# Side-chain swaps in a minibinder for Clostridium RadC

The target was the DNA repair protein RadC from Clostridium.

Target sequence: MYTKNYIKKNKKFLFLRKKLCSASHTYKYVKKFFRYCDKEILIAITLDSKNYVTSISIVSIGSTNTLNTTPREVFKAAIITNATSIILVHNHPSGDPTPSKHDIKETLLFVECSNLLGIKFLDHIIIGDDNFFSFKKNNII

Starting binder: MDFADLFILMLNNGFTPHFIIRTGGEEVDEEEEELIVEVIAEEIEELVRERDRGENVTIRLKVAPHISVTLVLQGNEVNVFIFVSPEEEEQ

Co-folded model of the target and the binder:
Amino acid sequence: MYTKNYIKKNKKFLFLRKKLCSASHTYKYVKKFFRYCDKEILIAITLDSKNYVTSISIVSIGSTNTLNTTPREVFKAAIITNATSIILVHNHPSGDPTPSKHDIKETLLFVECSNLLGIKFLDHIIIGDDNFFSFKKNNII
Amino acid sequence: MDFADLFILMLNNGFTPHFIIRTGGEEVDEEEEELIVEVIAEEIEELVRERDRGENVTIRLKVAPHISVTLVLQGNEVNVFIFVSPEEEEQ
């Protein structure tokens, strides 16, 4: 273990202090994380009570539709950060953001878990080719 | 380099990153974000060496008087704790 020190000029800016208020805000915030990605990756974004990002965490890296994740892994960062809400994001390497039946079934399970934990499940966003699908905007959740 | 580039760099080195951000309501400017990204990126080679040795490691980085970063390596998992303390004046 070691410590490094650095001194910096003061200015204000926003990536680490990003407020996410809509599916479109979330999409714009995260789409660059999935560029050059040929695998399905599931990310959990946790937010405080003012919708500022408190964590960005990889929950699962899958090569296929067999995502190997549990509610424990999905909500771990939200508990650690005392987050009030969570957004799930994953990509479809095919470019088609339409949710599979598995995507829907797993999302509904996570919503039930969020209610038990008292953590608001805001949305699940699927990233395609320059587009996205929002579970919330499509009234699935 | 931005956080998205750092995220991809860590994935390409076989790490699973988890960014945990505690700002306490404080804002971080563009230069501060760039510096945070740079100091983390500079540690990637050390993280690779320690993982290859099978070691767990904690690296503490003081980026600025009010900004610290802690990297915790366990296996392929890297927890990146970014702390921004409030700007407080005490007598």
């Amino acid at each position: 273990m070691y410590t490094k020190n650095y001194i910096k000029k003061n200015k204000k800016f926003l990536f680490l202090r990003k407020k996410l208020c809509s599916a479109s805000h979330t999409y714009k915030y995260v789409k660059k994380f999935f560029r050059y990605c040929d695998k399905e990756i599931l990310i959990a974004i946790t937010l405080d009570s003012k919708n500022y990002v408190t964590s960005i965490s990889i929950v699962s890296i899958g090569s296929t539709n067999t995502l190997n994740t549990t509610p424990r892994e999905v909500f771990k960062a939200a508990i650690i950060t005392n987050a009030t809400s969570i957004i799930l994001v994953h990509n479809h390497p095919s470019g088609d953001p339409t949710p599979s039946k598995h995507d829907i079934k797993e999302t509904l399970l996570f919503v039930e878990c969020s209610n038990l934990l008292g953590i608001k499940f805001l949305d699940h966003i699927i990233i395609g080719d320059d587009n996205f699908f929002s579970f919330k905007k499509n009234n699935i959740i | 380099m931005d956080f998205a580039d750092l995220f991809i760099l860590m994935l390409n080195n076989g790490f699973t990153p988890h960014f945990i951000i505690r700002t306490g309501g404080e804002e971080v400017d563009e230069e501060e974000e760039e510096l945070i990204v740079e100091v983390i990126a500079e540690e990637i080679e050390e993280l690779v060496r320690e993982r290859d040795r099978g070691e767990n490691v904690t690296i503490r980085l003081k980026v600025a008087p009010h900004i610290s970063v802690t990297l915790v390596l366990q296996g392929n998992e890297v927890n990146v704790f970014i702390f921004v303390s409030p700007e407080e004046e005490e007598q």

All structures and outcomes here come from computed predictions, not from measurements of binding.

## Phe19→Leu and Glu32→Lys

This mutant scored far below its parent, the starting design. Leu19 kept the backbone hydrogen bond to the target's Ile56 and also packed against it. Lys32, in the binder's second helix, met the target's Phe13, while neighbouring Glu33 stopped packing on the target's Phe15. Positive charge may sit poorly beside this lysine-rich target loop, but the swaps were not tested separately.

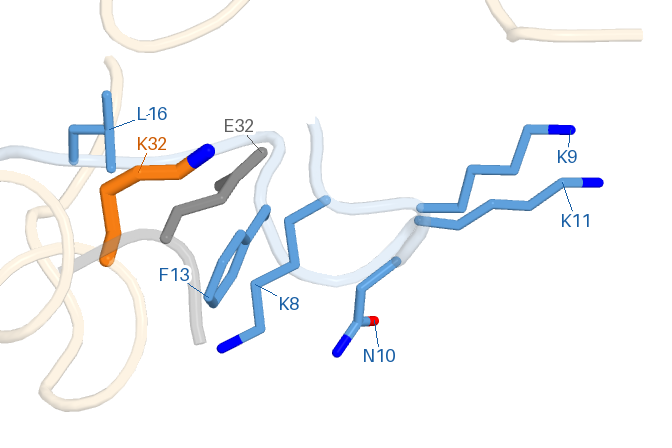
Glu32→Lys near the target's Lys8, Lys11 and Phe13, with the old side chain gray, the new one orange and target residues blue. Only one of the repeated predictions is pictured each time, with dashes for its possible hydrogen bonds; only those that persist from model to model count as bonds in the text.

## Ile21→Leu

The modelled interaction stayed about as strong, and the parent was retained. Like isoleucine, leucine at this position in the first strand packed on the target's Leu16 and made a backbone hydrogen bond to its Thr54. The pose shifted and Leu21 also reached the target's Arg17, with no clear benefit.

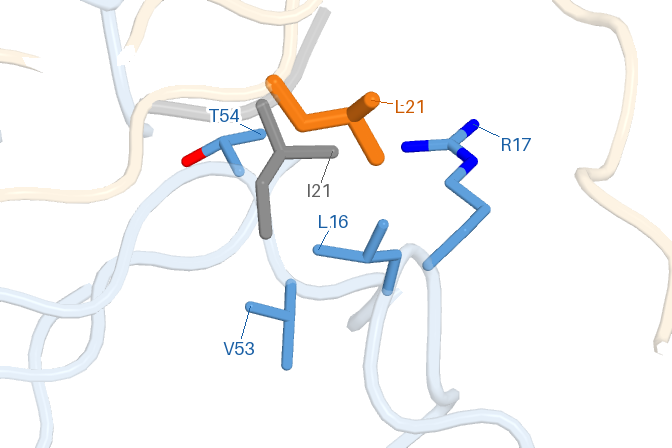
Ile21→Leu with the target's Leu16, Arg17 and Thr54.

## Ile21→Pro

Proline made the modelled interaction much weaker. It packed on the target's Leu16 and Thr54, but the backbone bond to Thr54 disappeared and the binder moved. Proline has no amide hydrogen to donate and fits poorly in strands, so it probably disrupted the pairing between the two proteins.

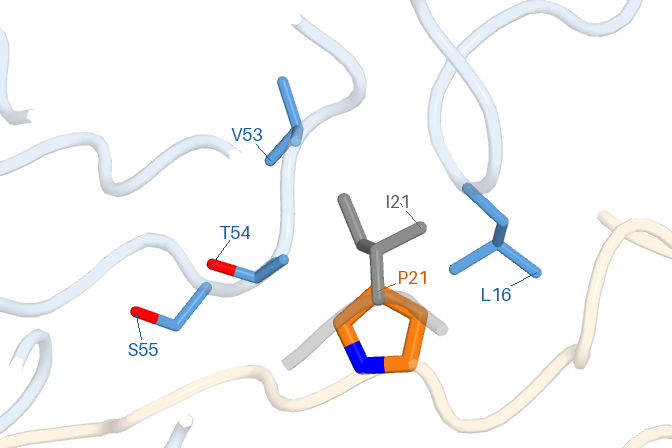
Ile21→Pro beside the target's Leu16 and Thr54.

## Ile20→Tyr

This mutant scored above the parent and replaced it. Ile20, in the first strand, had only grazed the target. Tyrosine packed against the target's Ser55 and its helical residues Ala77, Ile80 and Thr81, suggesting that the larger ring filled unused space. In the shifted pose, the binder's Phe3 also reached the target's Phe33.

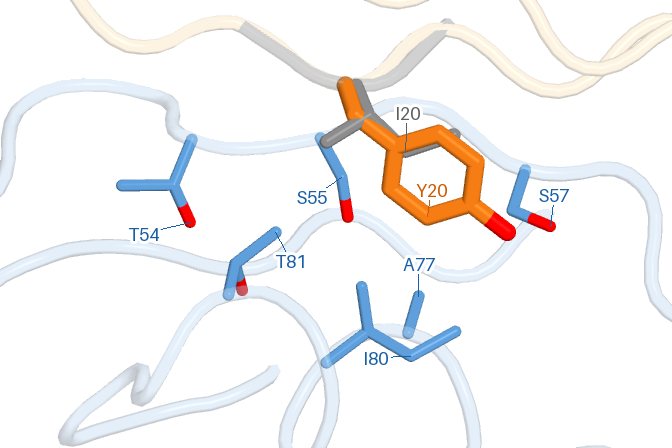
Ile20→Tyr with the target's Ser55, Ala77, Ile80 and Thr81.

## Phe19→Gln and Glu30→Gly

The pair fell far below the new parent. Gln19 preserved the backbone bond to the target's Ile56, but Gly30 gave up most of glutamate's packing on the target's Leu14, and the binder's Glu33 lost contacts with the same loop. Glycine may have loosened the second helix. Alternatively, since both mutants lacking Phe19 fared badly, that ring may support the binder's fold.

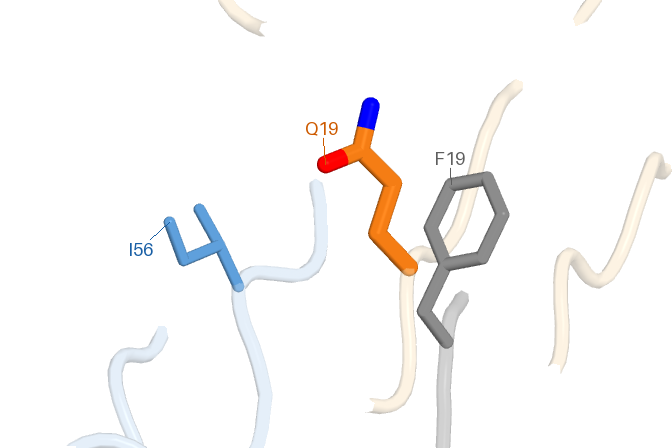
Phe19→Gln beside the target's Ile56.

## Ile8→Val and Leu11→Ile

These swaps in the first helix left the score essentially level, and neither was kept. Val8 packed on the target's Phe33 and Tyr36, where isoleucine had made only glancing contact. Ile11 held on to the target's Ile58 and added its Ile41. The extra hydrophobic contacts did not translate into a predicted gain.

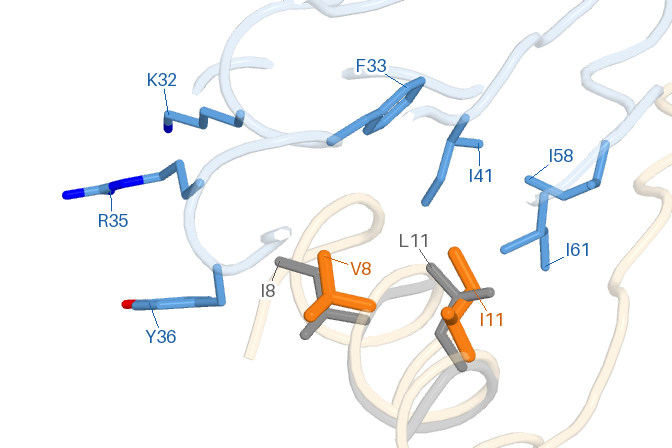
Ile8→Val and Leu11→Ile with the target's Phe33, Tyr36, Ile41 and Ile58.

## Glu27→Arg and Glu33→Gln

The modelled interaction got weaker. Loop position 27 merely brushed the target's Arg17 with either side chain. Glu33, however, had packed along the target's Leu14, Phe15 and Leu16 and hydrogen-bonded to the backbone of the latter two, whereas glutamine hardly touched them. A carboxylate is a better acceptor for backbone NH groups than a neutral amide, which may explain the loss, though Arg27 could share responsibility.

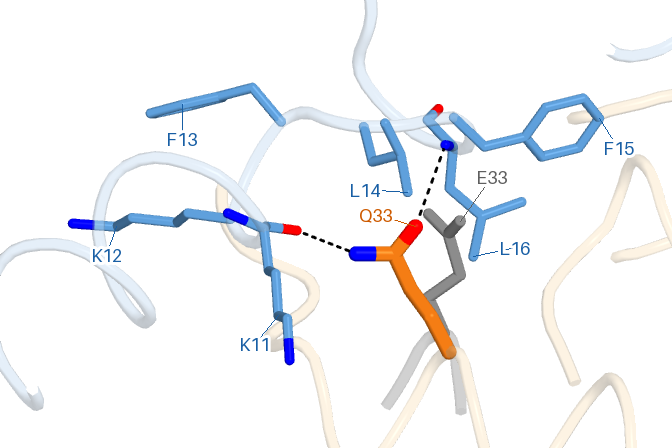
Glu33→Gln along the target's Leu14, Phe15 and Leu16.

## Ile8→Leu and Thr23→Phe

Together these strengthened the modelled interaction, and the mutant became the parent. Leu8 packed against the target's Arg35, which isoleucine had only skimmed. In the first strand, Phe23 traded threonine's hydrogen bond to the target's Arg17 for packing on both Arg17 and Leu16. The pose shifted, bringing the binder's Ile82 onto that leucine and taking Val28 off it. Better nonpolar packing plausibly helped, through either swap or both.

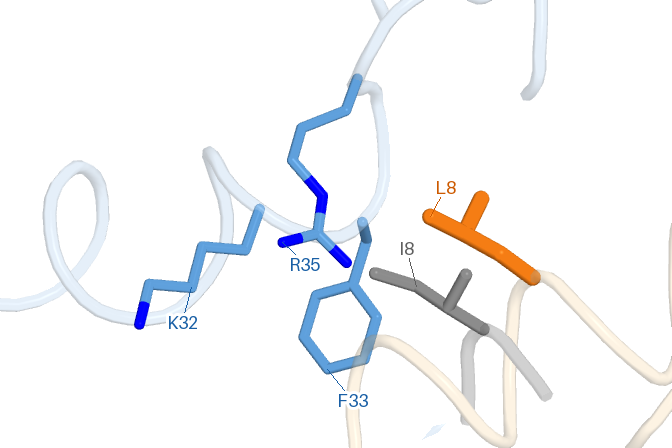
Ile8→Leu with the target's Lys32, Phe33 and Arg35.

## Ala4→Phe and Phe7→Met

The mutant scored about level with the parent, which stayed in place. Phe4 reached beyond alanine's contacts to the target's Tyr29, Val30 and Ile56, while Met7 exchanged the target's Ile43 for Ile56. Meanwhile, the binder's Phe3 lost its packing on the target's Phe33 and Ile56. The first helix seemed to redistribute its contacts without improving the overall fit.

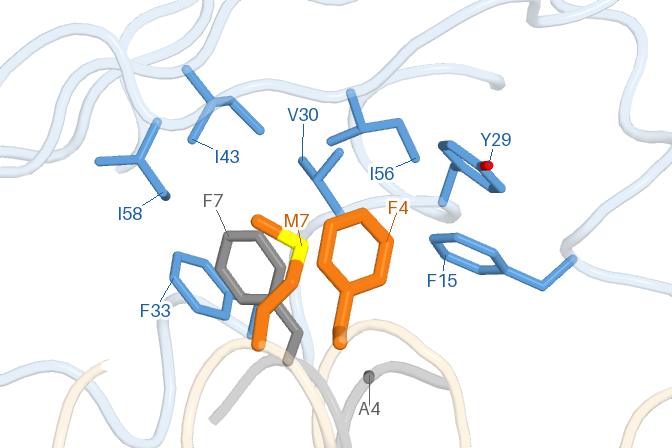
Ala4→Phe and Phe7→Met among the target's Phe15, Tyr29, Val30, Phe33, Ile56 and Ile58.

## Glu33→Ile and Glu77→Thr

The modelled interaction became far weaker. Position 77, in the fourth strand, had no lasting target contact before or after. Ile33 retained packing only on the target's Leu16, and its side chain could not make glutamate's hydrogen bonds to the target backbone. Alongside the glutamine mutant, this suggested that the carboxylate mattered, although Glu33 was never changed alone.

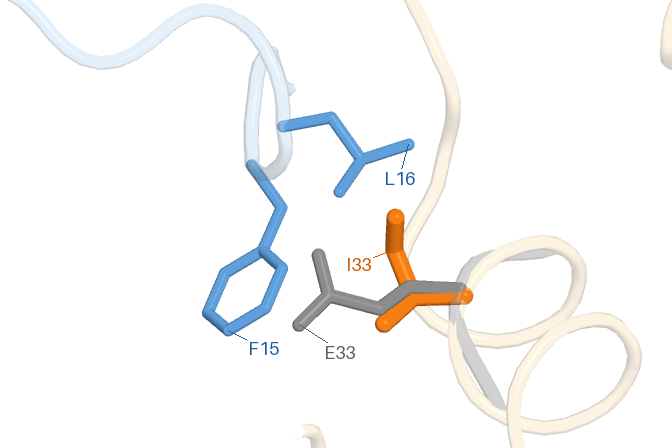
Glu33→Ile near the target's Phe15 and Leu16, with the old binder laid onto the new pose.

## Leu11→His and Glu27→Phe

This combination landed well below the parent, by a wide margin. Leu11 had packed on the target's Ile58, and histidine extended that contact to Ile41 and Ile61. Placing a polar ring among isoleucines may have cost more than it gained. Phe27 found no firm contact and removed a negative charge near the target's Lys11 and Arg17, another possible cost.

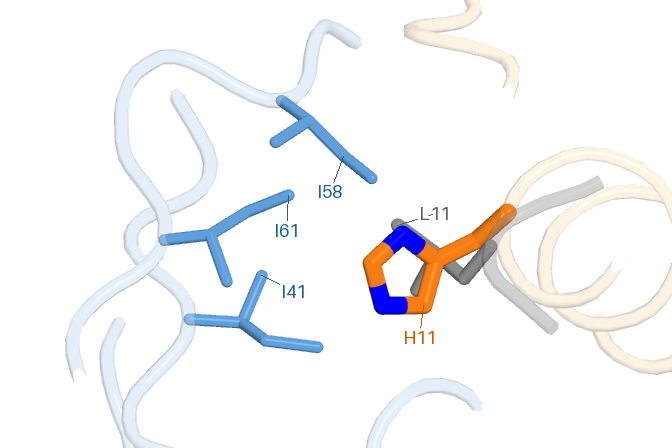
Leu11→His with the target's Ile41, Ile58 and Ile61.

## Phe3→Trp and Glu27→Arg

The score dropped far below the parent's. Phe3 had bridged the target's Phe15, Leu16, Phe33 and Ile56, but tryptophan kept only Phe15 and Leu16 as the binder shifted, perhaps because it was too bulky. Arg27 gained a hydrogen bond to the backbone of the target's Leu16 and packed on its Arg17 and Tyr52, while bringing like charges together.

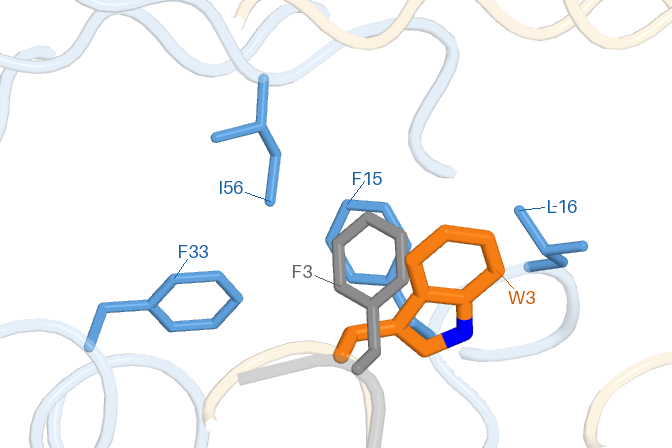
Phe3→Trp with the target's Phe15, Leu16, Phe33 and Ile56.

## Gly24→Lys and Val28→Ile

The modelled interaction got stronger, and both swaps were carried forward. Neither glycine nor lysine at strand position 24 touched the target consistently. In the following loop, Val28 had only brushed the target's Leu14, whereas the longer isoleucine packed on its Leu16. The binder's Glu27 also formed a salt bridge with the target's Arg17. These contacts could explain the gain, though Lys24 may have helped indirectly.

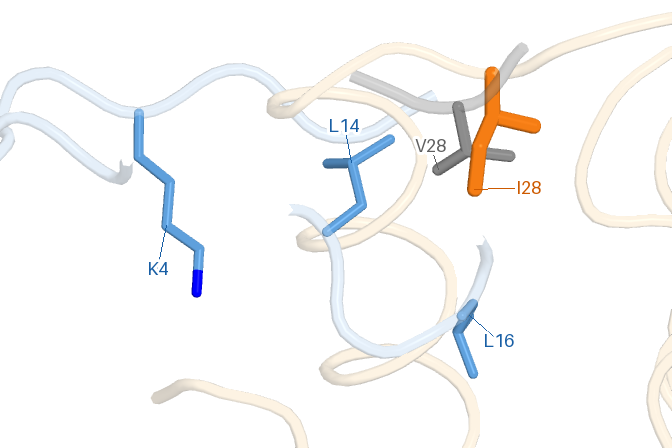
Val28→Ile near the target's Leu14 and Leu16.

## Asp29→Ile and Ile82→Tyr

This mutant came in far below the updated parent. Loop position 29 still only grazed the target's Leu14, and position 82 in the fourth strand still packed on its Leu16. Elsewhere, the binder's Ala4 and Leu8 lost packing on the target's Phe15 and Phe33, respectively. The contacts at the swapped positions did not explain so large a drop.

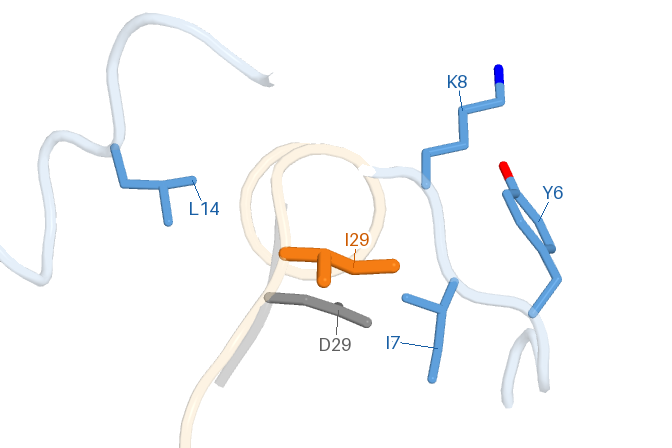
Asp29→Ile near the target's Lys8 and Leu14.

## Leu8→Ala and Ile21→Glu

These swaps greatly weakened the modelled interaction. Alanine lost Leu8's packing on the target's Phe33 and Arg35. Glu21 kept the backbone bond to the target's Thr54 and added a hydrogen bond to the backbone of its Arg17, but placed a charge against its hydrophobic Leu16. The salt bridge from the binder's Glu27 also vanished. Either swap could have been costly.

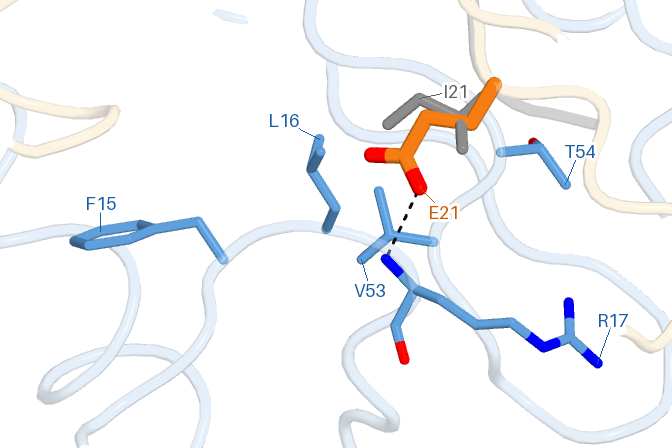
Ile21→Glu with the target's Leu16, Arg17 and Thr54.

## Ile21→Tyr and Phe23→Tyr

The double tyrosine mutant scored far below the parent. Tyr21 kept isoleucine's contacts and added packing on the target's Val53, Thr54 and Ser55. Tyr23 stayed on the target's Arg17 but exchanged packing on its Leu16 for a hydrogen bond to that residue's backbone. The larger, more polar side chains may have fitted poorly around this leucine.

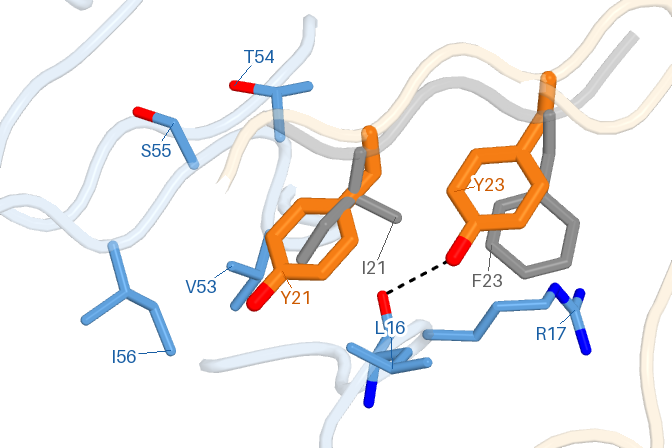
Ile21→Tyr and Phe23→Tyr with the target's Leu16, Arg17, Val53, Thr54 and Ser55.

## What the predictions favor for RadC

The best design combined Ile8→Leu, Ile20→Tyr, Thr23→Phe, Gly24→Lys and Val28→Ile. It scored far above the starting binder, with a confidently predicted interface.

Final binder: MDFADLFLLMLNNGFTPHFYIRFKGEEIDEEEEELIVEVIAEEIEELVRERDRGENVTIRLKVAPHISVTLVLQGNEVNVFIFVSPEEEEQ

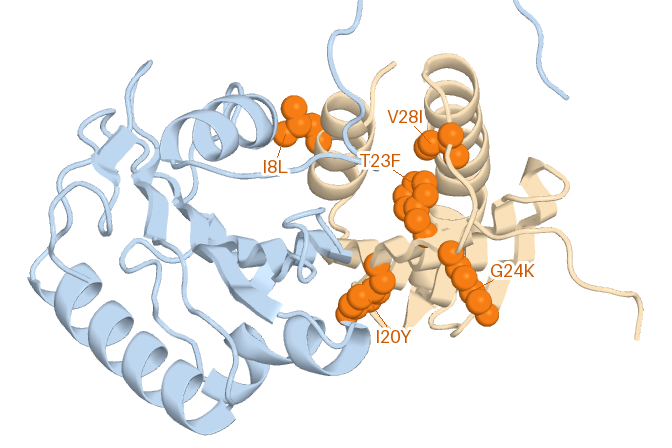
The whole final complex, with the target pale blue, the binder pale orange and side chains that differ from the start as orange spheres.

The predictions favor a binder strand that pairs with the target's Thr54, Ile56 and Ile58 through the backbone of binder positions 21, 19 and 17. On that strand, they favor tyrosine at 20 to reach the target's Ala77, Ile80 and Thr81, and isoleucine or leucine at 21. Those two positions provided the only swaps tested alone, so the other preferences are less certain.

The target's Leu16 is a hub for nonpolar side chains, supplied by the binder's Phe3, Ile21, Phe23, Ile28, Ile36 and Ile82. The target's Phe33 and Ile58 likewise suit a hydrophobic first helix, with Phe3, Phe7, Leu8 and Leu11. Around these patches, the models favor acidic binder residues: Glu33 for the backbone of the target's Phe15 and Leu16, and Asp2, Asp5, Glu27 and Glu31 for its Lys32, Arg35, Arg17 and Lys8, respectively.

The predictions argue against proline at binder position 21 and, more tentatively, against replacing Phe19, Glu27 or Glu33, enlarging Phe3, trimming Leu8 to alanine, or pushing polar groups into the hydrophobic patches. Additional contacts alone did not reliably bring a stronger modelled interaction.